Tuning a nanobody against a YD repeat-containing protein

The binder covers a surface made of a helix, the edge of a strand and the C-terminal loop of its target, a YD repeat-containing protein from Actinomycetes. That surface mixes acidic side chains, hydrophobic ones and exposed backbone.

Target sequence: MEYRWRYQDEQGREVDTSGSDTFADQVDAEDWLSAHWPELRAAGVASVTLLHNESEVYGPMSLSPAD

Starting nanobody (VHH): EVQLVESGGGLVQPGGSLRLSCAASGFTIKSNYSIHWVRRAPGKGEELVARIFPAIGNTYYADSVKGRFTISADISKNTAYLQMNSLRVEDTAVYYCARGFLFAGGGGSIEDLDHWGQGTLVTVSS

The predicted pose of the binder on its target:
Amino acid sequence: MEYRWRYQDEQGREVDTSGSDTFADQVDAEDWLSAHWPELRAAGVASVTLLHNESEVYGPMSLSPAD
Amino acid sequence: EVQLVESGGGLVQPGGSLRLSCAASGFTIKSNYSIHWVRRAPGKGEELVARIFPAIGNTYYADSVKGRFTISADISKNTAYLQMNSLRVEDTAVYYCARGFLFAGGGGSIEDLDHWGQGTLVTVSS
């Protein structure tokens, strides 16, 4: 019963970053993303989708700030 | 340019209600940004009161306001709202609307909020 992020590059291909990033709560996953998005971008991640038990909750959501 | 303009502050008696508005321009609130209400009471630091991510509908509330305050958004008006009920003297503060990328501010840190409104004063007094 866990949340995790699916990462995709600019072409929509799944990117496998280091580490198992699973979370018990949606809020924890969201807080983690806000703290770590620059590292994800540096690793080639362009967008993220939130999964709960492998079902899509929302996304893909861009890691590019507007303006 | 990104702007946030608060309105709706005023003087109210304990137990009363107010509704604050945060009109956004320069970006759409249906985006990868969240909208926050932050308050600063006299002689106190800033406290994150509530956050909404309008594109998803997720909300967060500080324990001090849960059950009394409700954050909402009207995407068609590009505006977020804070409905404040059962107001107490300790709710007296300047209330700021602020924007964060993704879920910034969700861990209680306001340092990552990138645009702030001018603030609107709420005074709760008998």
């Amino acid at each position: 019963m866990e949340y995790r992020w699916r990462y995709q590059d600019e072409q929509g291909r799944e990117v496998d970053t280091s580490g198992s990033d699973t979370f018990a709560d949606q809020v924890d996953a969201e807080d983690w993303l806000s703290a770590h998005w620059p590292e994800l971008r540096a690793a080639g991640v362009a967008s993220v989708t939130l999964l709960h038990n492998e079902s899509e909750v929302y996304g893909p959501m861009s890691l590019s700030p507007a303006d | 340019e990104v702007q946030l303009v608060e309105s709706g502050g005023g003087l109210v008696q304990p137990g009363g209600s107010l509704r604050l508005s945060c009109a956004a321009s320069g970006f759409t609130i249906k985006s990868n940004y969240s909208i926050h209400w932050v308050r600063r009471a006299p002689g106190k630091g800033e406290e994150l009161v509530a956050r909404i991510f309008p594109a998803i509908g997720n909300t967060y509330y500080a324990d001090s306001v849960k059950g009394r305050f409700t954050i909402s958004a009207d995407i068609s008006k590009n505006t977020a709202y804070l409905q404040m009920n059962s107001l107490r003297v300790e709710d007296t503060a300047v209330y700021y609307c602020a924007r964060g990328f993704l879920f910034a501010g969700g861990g209680g840190s306001i340092e990552d909020l990138d645009h702030w409104g001018q603030g609107t004063l709420v005074t709760v007094s008998s």

All structures and binding effects here are model predictions, and experiments might show something different. Numbering is sequential along each chain and follows no antibody scheme. Every edit is to the binder, and each mutant is built on the running best, initially the starting design.

1. The edits are F to W at position 53, I to L at 56, F to Y at 101 and A to V at 104. In order, the old residues touch target M61; Y58; W37 and L63 to P65; and S34. Should I prioritize this mutant? No, predicted binding falls sharply. The model cannot place it reliably. Three enlarged side chains may crowd the interface, but no single edit can be blamed.

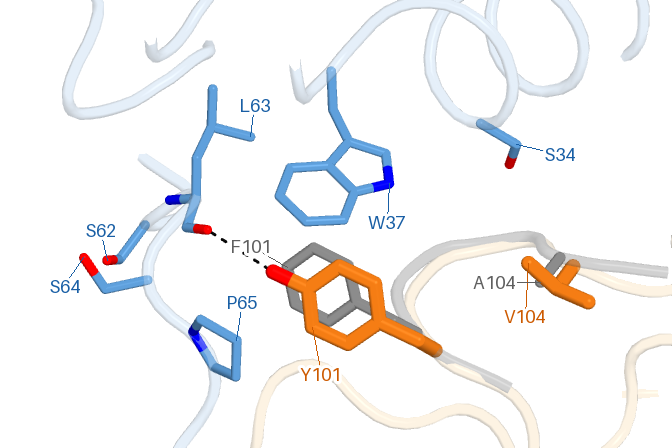
F to Y at position 101 and A to V at 104 near target S34, W37 and L63, with old side chains gray, new ones orange and target residues blue. Here and below, any dashes link polar atoms that lie close in one sampled model; some don't hold up in repeat predictions, and the text doesn't count them.

2. Take Y to F at position 33, R to N at 51, F to V at 101 and G to A at 106. Binder Y33 hydrogen-bonds to target A66, F101 lies against target W37, and R51 and G106 graze the target helix. Are these edits likely to hurt? Yes, the predicted interaction suffers badly. No convincing complex forms. Valine may be too small to replace the ring at 101, though the other edits could contribute.

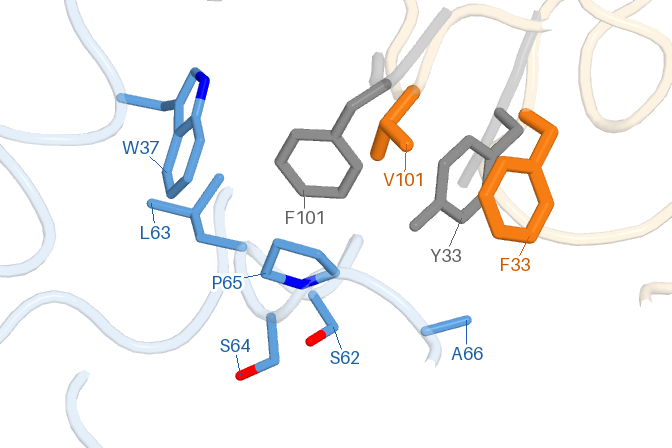
F to V at position 101 and Y to F at 33, overlaid on the earlier pose near target W37, P65 and A66.

3. Binder G106, in CDR3, only brushes target D31. Does G to Q at position 106 loosen the binder's hold? No, the modelled hold becomes firmer, and this mutant is now the running best. Glutamine hydrogen-bonds to target E30 and D31, while binder F103 gains contact with target L33 and Y58. The likely reason is that the amide can reach acidic groups and donate hydrogen bonds to them, whereas glycine has no side chain to offer.

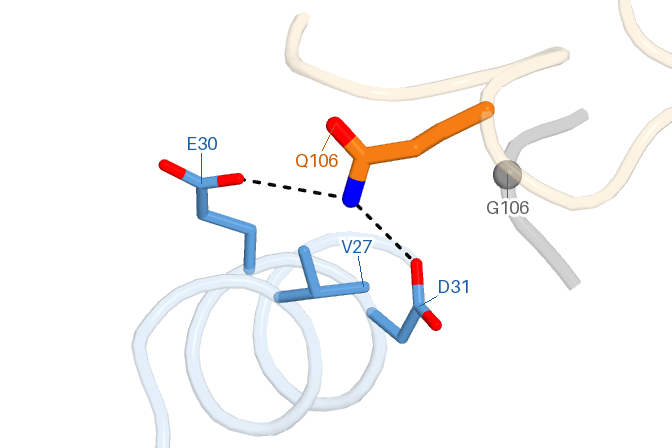
G to Q at position 106 beside target V27, E30 and D31.

4. Binder A55, in CDR2, has no steady contact. After A to L at position 55, is binding more or less avid? More avid, by prediction, so the edit is kept. Leucine reaches target M61, probably burying hydrophobic surface that alanine is too short to cover.

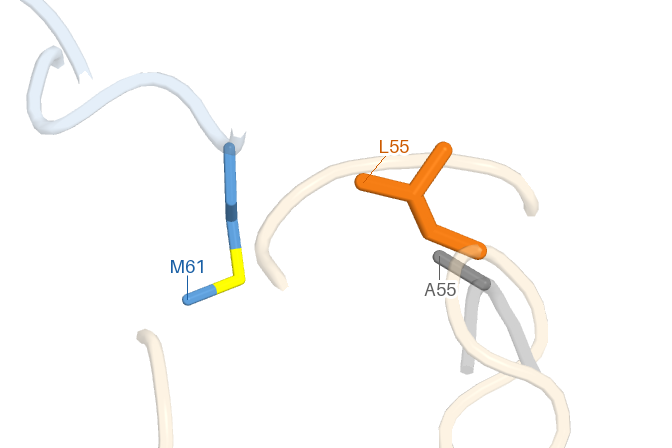
A to L at position 55 beside target M61.

5. Binder T28, in CDR1, makes no lasting contact. What does T to S at position 28 do to affinity? Nothing meaningful in the prediction, and the running best stands. Serine also leaves the target alone, so the lost methyl group presumably matters little.

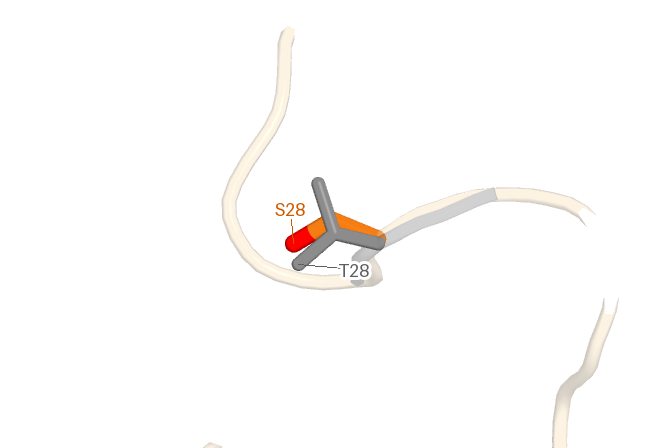
T to S at position 28, with no target residue close enough to draw.

6. Binder F53, in CDR2, rests on target M61. Should I prioritize F to L at position 53? No, expected binding falls. Leucine still meets M61, and binder I56 joins it, but binder N32 loses its contact there. In this setting, an aromatic ring may fit the methionine better.

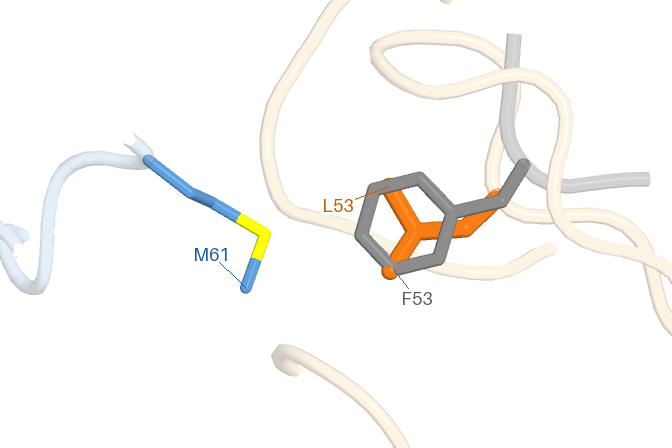
F to L at position 53 beside target M61.

7. Consider I to V at position 56, Q to I at 106 and D to G at 112. Binder I56 touches target Y58, Q106 hydrogen-bonds to target E30 and D31, and D112 has no steady partner. Is the interaction likely to suffer? Yes, the predicted loss is large. Valine keeps the contact with Y58, while isoleucine lies against target V27, E30 and D31 without hydrogen bonds. Covering acids with a nonpolar group is plausibly costly, even though binder N58 gains a bond to E30.

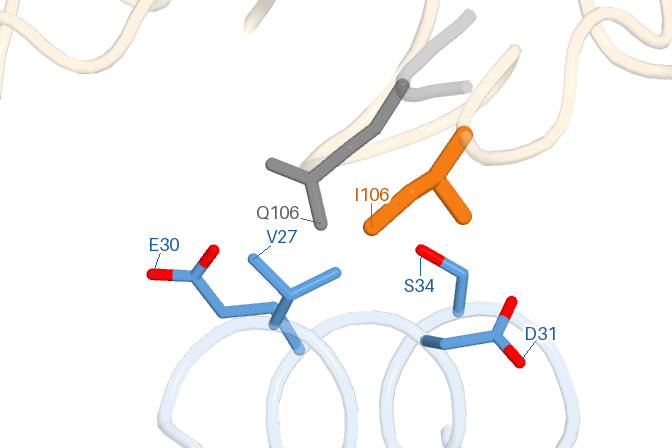
Q to I at position 106 beside target V27, E30 and D31.

8. The edits are Y to W at position 33, F to M at 101 and Q to N at 106. The old residues meet, respectively, target P65 and A66; W37 and the terminal loop; and E30 and D31. Does the hold weaken? Yes, the computed hold is greatly reduced. No dependable pose emerges, so the effects at the three sites cannot be separated.

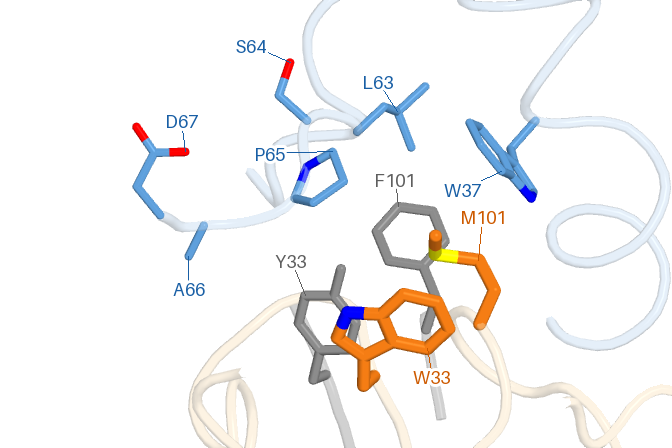
F to M at position 101 and Y to W at 33 near target W37, P65 and A66.

9. Binder K30 and P54 lack steady contacts, and binder N58 skims target Q26 and E30. After K to N at position 30, P to A at 54 and N to S at 58, is binding more or less avid? More avid, the model suggests, and all three edits enter the running best. None of the new residues touches the target consistently, so contacts do not explain the gain.

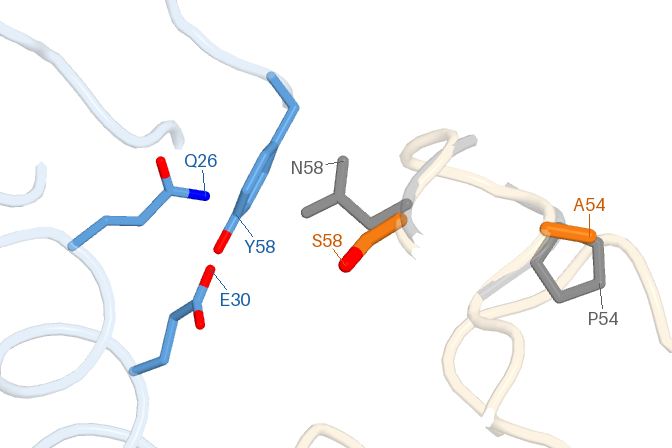
N to S at position 58 and P to A at 54 near target Q26, E30 and Y58.

10. Binder F53 still lies against target M61. What does F to L at position 53 do to affinity on this background? It lowers predicted affinity. Leucine keeps the contact and binder I56 gains one with M61, but binder L55 loses its own. The hydrogen bond to target A66 also passes from binder Y33 to N32. The edit seems to shift how its neighbors sit.

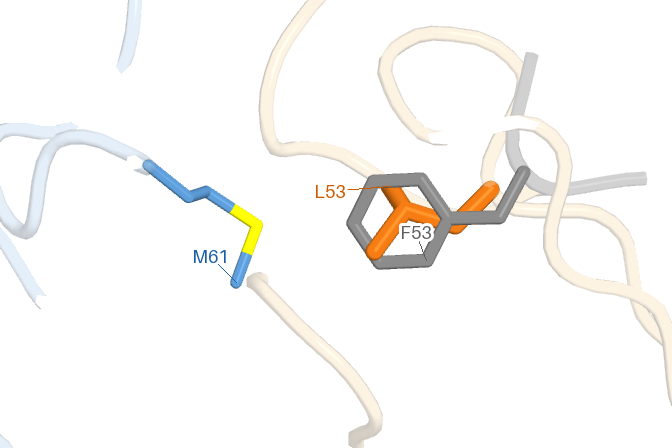
F to L at position 53 next to target M61.

11. Take I to Q at position 56, R to V at 99, F to I at 101 and L to M at 102. Binder I56 touches target Y58, R99 forms a salt bridge with target D67, and F101 and L102 both contact target W37 and L63. Is this mutant worth prioritizing? No, predicted binding drops steeply. Its placement is uncertain. Removing a charge pair while reshaping the hydrophobic center probably disrupts too much.

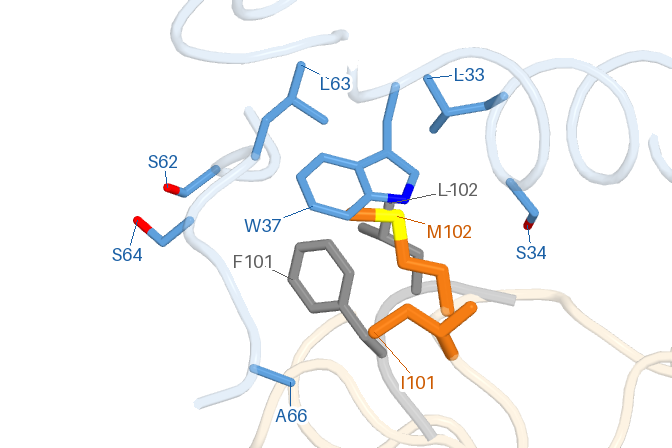
L to M at position 102 and F to I at 101 near target L33, W37 and L63.

12. Binder Y33 contacts target P65 and A66, R51 has no steady partner, and I56 touches target Y58. Are Y to F at position 33, R to S at 51 and I to V at 56 likely to hurt? Yes, severely, according to the prediction. The model settles on no clear binding mode. The lost tyrosine hydroxyl could matter, or the arginine could support the binder's own loops.

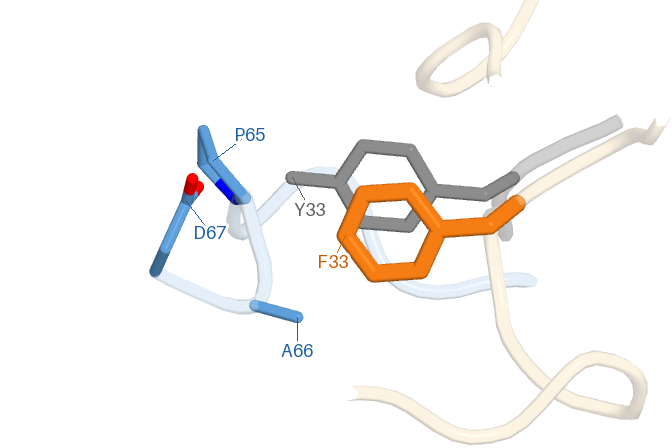
Y to F at position 33, overlaid on the earlier pose near target P65, A66 and D67.

13. Binder F101, in CDR3, nestles against target W37, L63, S64 and P65. Does F to R at position 101 reduce the hold? Yes, the modelled hold is far weaker. Arginine touches W37 and hydrogen-bonds to the L63 backbone, but gives up the packing along the loop. Binder N32, Y33 and F103 lose contacts too. This lone edit suggests that the site needs a broad hydrophobic face, which a flexible, charged side chain cannot supply.

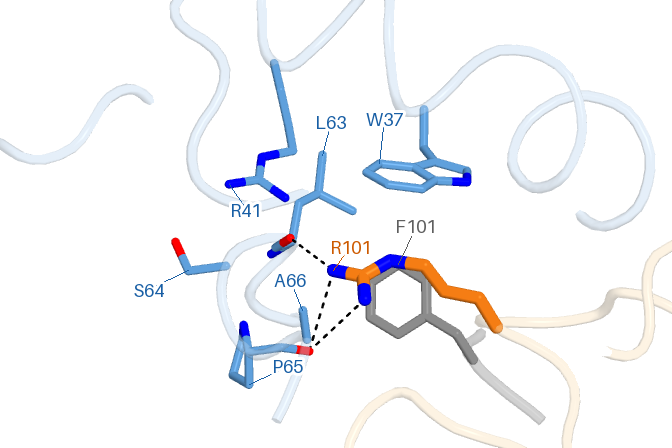
F to R at position 101 near target W37, R41, L63 and P65.

14. Binder E111, in CDR3, has no regular target contact. After E to G at position 111, is binding more or less avid? Apparently neither, as predicted binding is about the same, and the edit is not kept. Glycine makes no steady contact either, which fits a position outside the interface.

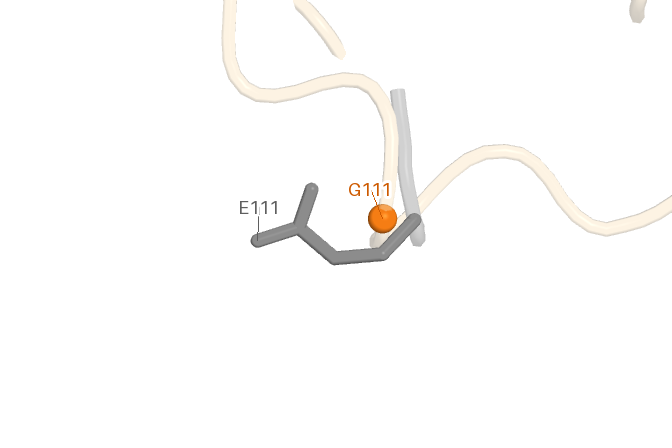
E to G at position 111, with no target residue close enough to draw.

15. The edits are N to H at position 32, Y to V at 33, I to W at 56 and F to R at 103. Binder N32 and Y33 hydrogen-bond to the target loop's backbone, I56 touches target Y58, and F103 lies on target E30, Y58 and M61. What happens to affinity? The computed affinity plunges. No credible pose remains, perhaps because backbone bonds and hydrophobic packing are disturbed together.

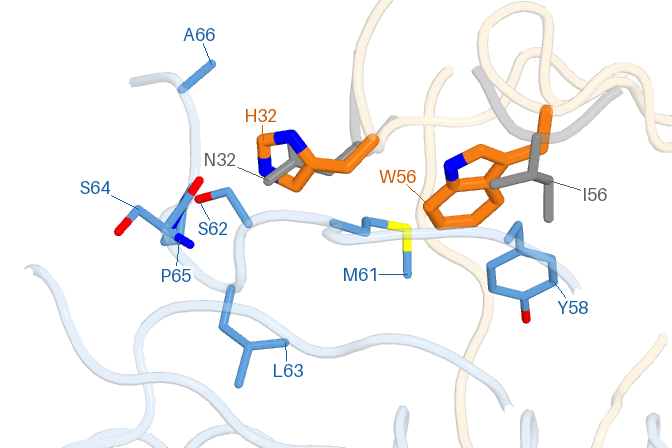
N to H at position 32 and I to W at 56, overlaid on the earlier pose near target Y58, M61, S62 and S64.

16. Binder N30 has no steady contact, I56 meets target Y58, and Q106 now hydrogen-bonds to target D31. Should I prioritize N to S at position 30, I to V at 56 and Q to I at 106? No, expected binding falls. Valine stays on Y58, and isoleucine rests against target D31 and A35. Binder S58 gains a bond to target E30, which may not repay the one lost at D31.

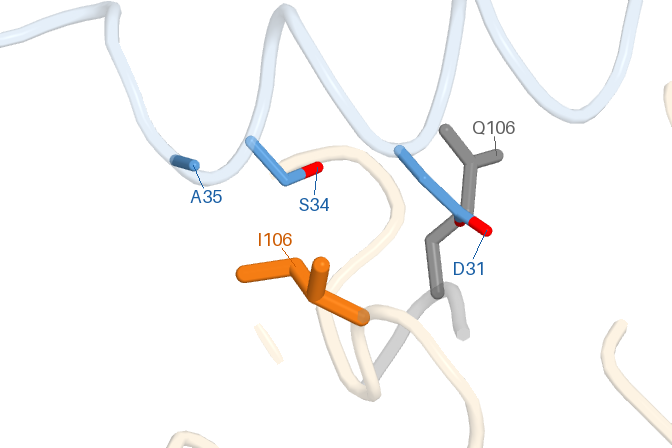
Q to I at position 106 near target D31, S34 and A35, with the old binder overlaid on the new pose.

17. Binder T28 lacks a target partner, while I56 and Q106 engage target Y58 and D31. Would T to S at position 28, I to V at 56 and Q to I at 106 hurt the interaction? Yes, the predicted damage is large. Valine again keeps Y58, isoleucine presses against target E30 and D31, and binder N32, L55 and L102 lose contacts. Nonpolar bulk against acids is a likely cause, though this isoleucine never appears without V56.

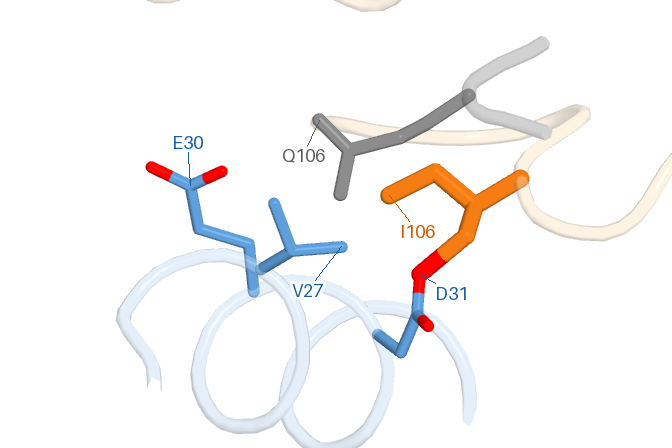
Q to I at position 106 next to target V27, E30 and D31.

18. Consider Y to F at position 33, F to L at 53, I to V at 56 and S to N at 109. Binder Y33 touches target P65 and hydrogen-bonds to A66, F53 meets target M61, I56 meets target Y58, and S109 has no steady contact. Does the hold loosen? No, the predicted hold tightens, and this becomes the running best. F33 lies along target P65 to D67, L53 keeps M61, and V56 spans Y58 and M61. Binder N32 bonds to the A66 backbone, while target E30 gains a salt bridge from binder R51 and a hydrogen bond from binder S58. Since L53 alone fares worse, the gain probably depends on the combination. The presence of F33 and V56 here also casts suspicion on the loss of R51 in mutant 12.

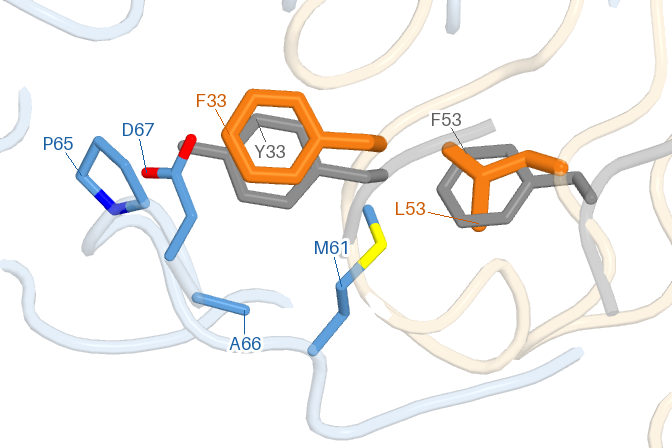
Y to F at position 33 and F to L at 53 near target M61, P65, A66 and D67.

19. Binder V56 touches target Y58 and M61, S58 bonds to target E30, and F101 sits against target W37 and the loop. After V to I at position 56, S to N at 58 and F to R at 101, is binding more or less avid? Far less avid, by prediction. The model finds no trustworthy pose. The first two edits restore earlier residues, so arginine, damaging alone in mutant 13, is the likeliest cause.

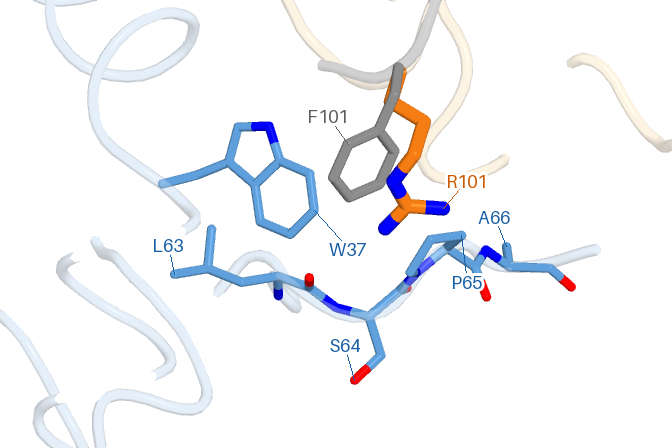
F to R at position 101, overlaid on the earlier pose near target W37, L63 and P65.

The best design overall is mutant 18, which also carries the edits of mutants 3, 4 and 9. Its modelled interface is confident, and its predicted binding is far better than the starting design's.

Final sequence: EVQLVESGGGLVQPGGSLRLSCAASGFTINSNFSIHWVRRAPGKGEELVARILALVGSTYYADSVKGRFTISADISKNTAYLQMNSLRVEDTAVYYCARGFLFAGQGGNIEDLDHWGQGTLVTVSS

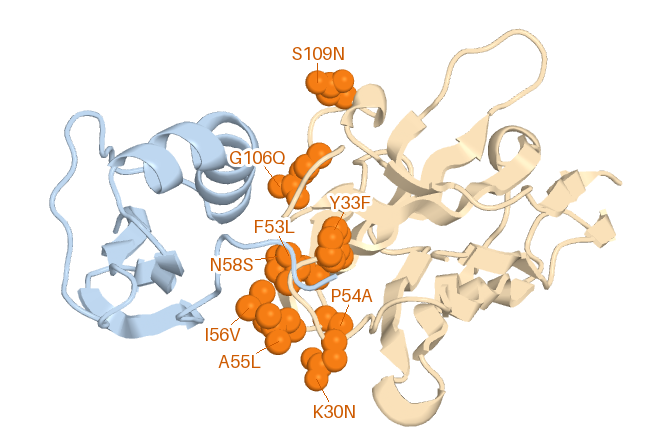
The final complex, with the target pale blue, the binder pale orange and side chains that differ from the start as orange spheres.

The predictions favor a hydrophobic CDR3 center, with binder F101, L102 and F103 covering target L33, W37, M61 and L63, and backbone bonds from binder 103 and 104 to target S34. Beside it, they favor nonpolar side chains at binder 53, 55 and 56 around target M61 and Y58, notably leucine at 55. The target's terminal loop suits a backbone-bonding amide at binder 32, an aromatic ring at 33 and an arginine at 99 facing target D67. Target E30 and D31 suit hydrogen-bond donors and positive charge, supplied by binder Q106, S58 and R51.

The predictions argue against replacing binder F101, most directly with arginine, and against leucine at 53 as a lone edit. Less directly, they warn against placing a hydrophobic residue at 106 or removing R51. The single edits outside the interface, at 28 and 111, offer no predicted gain.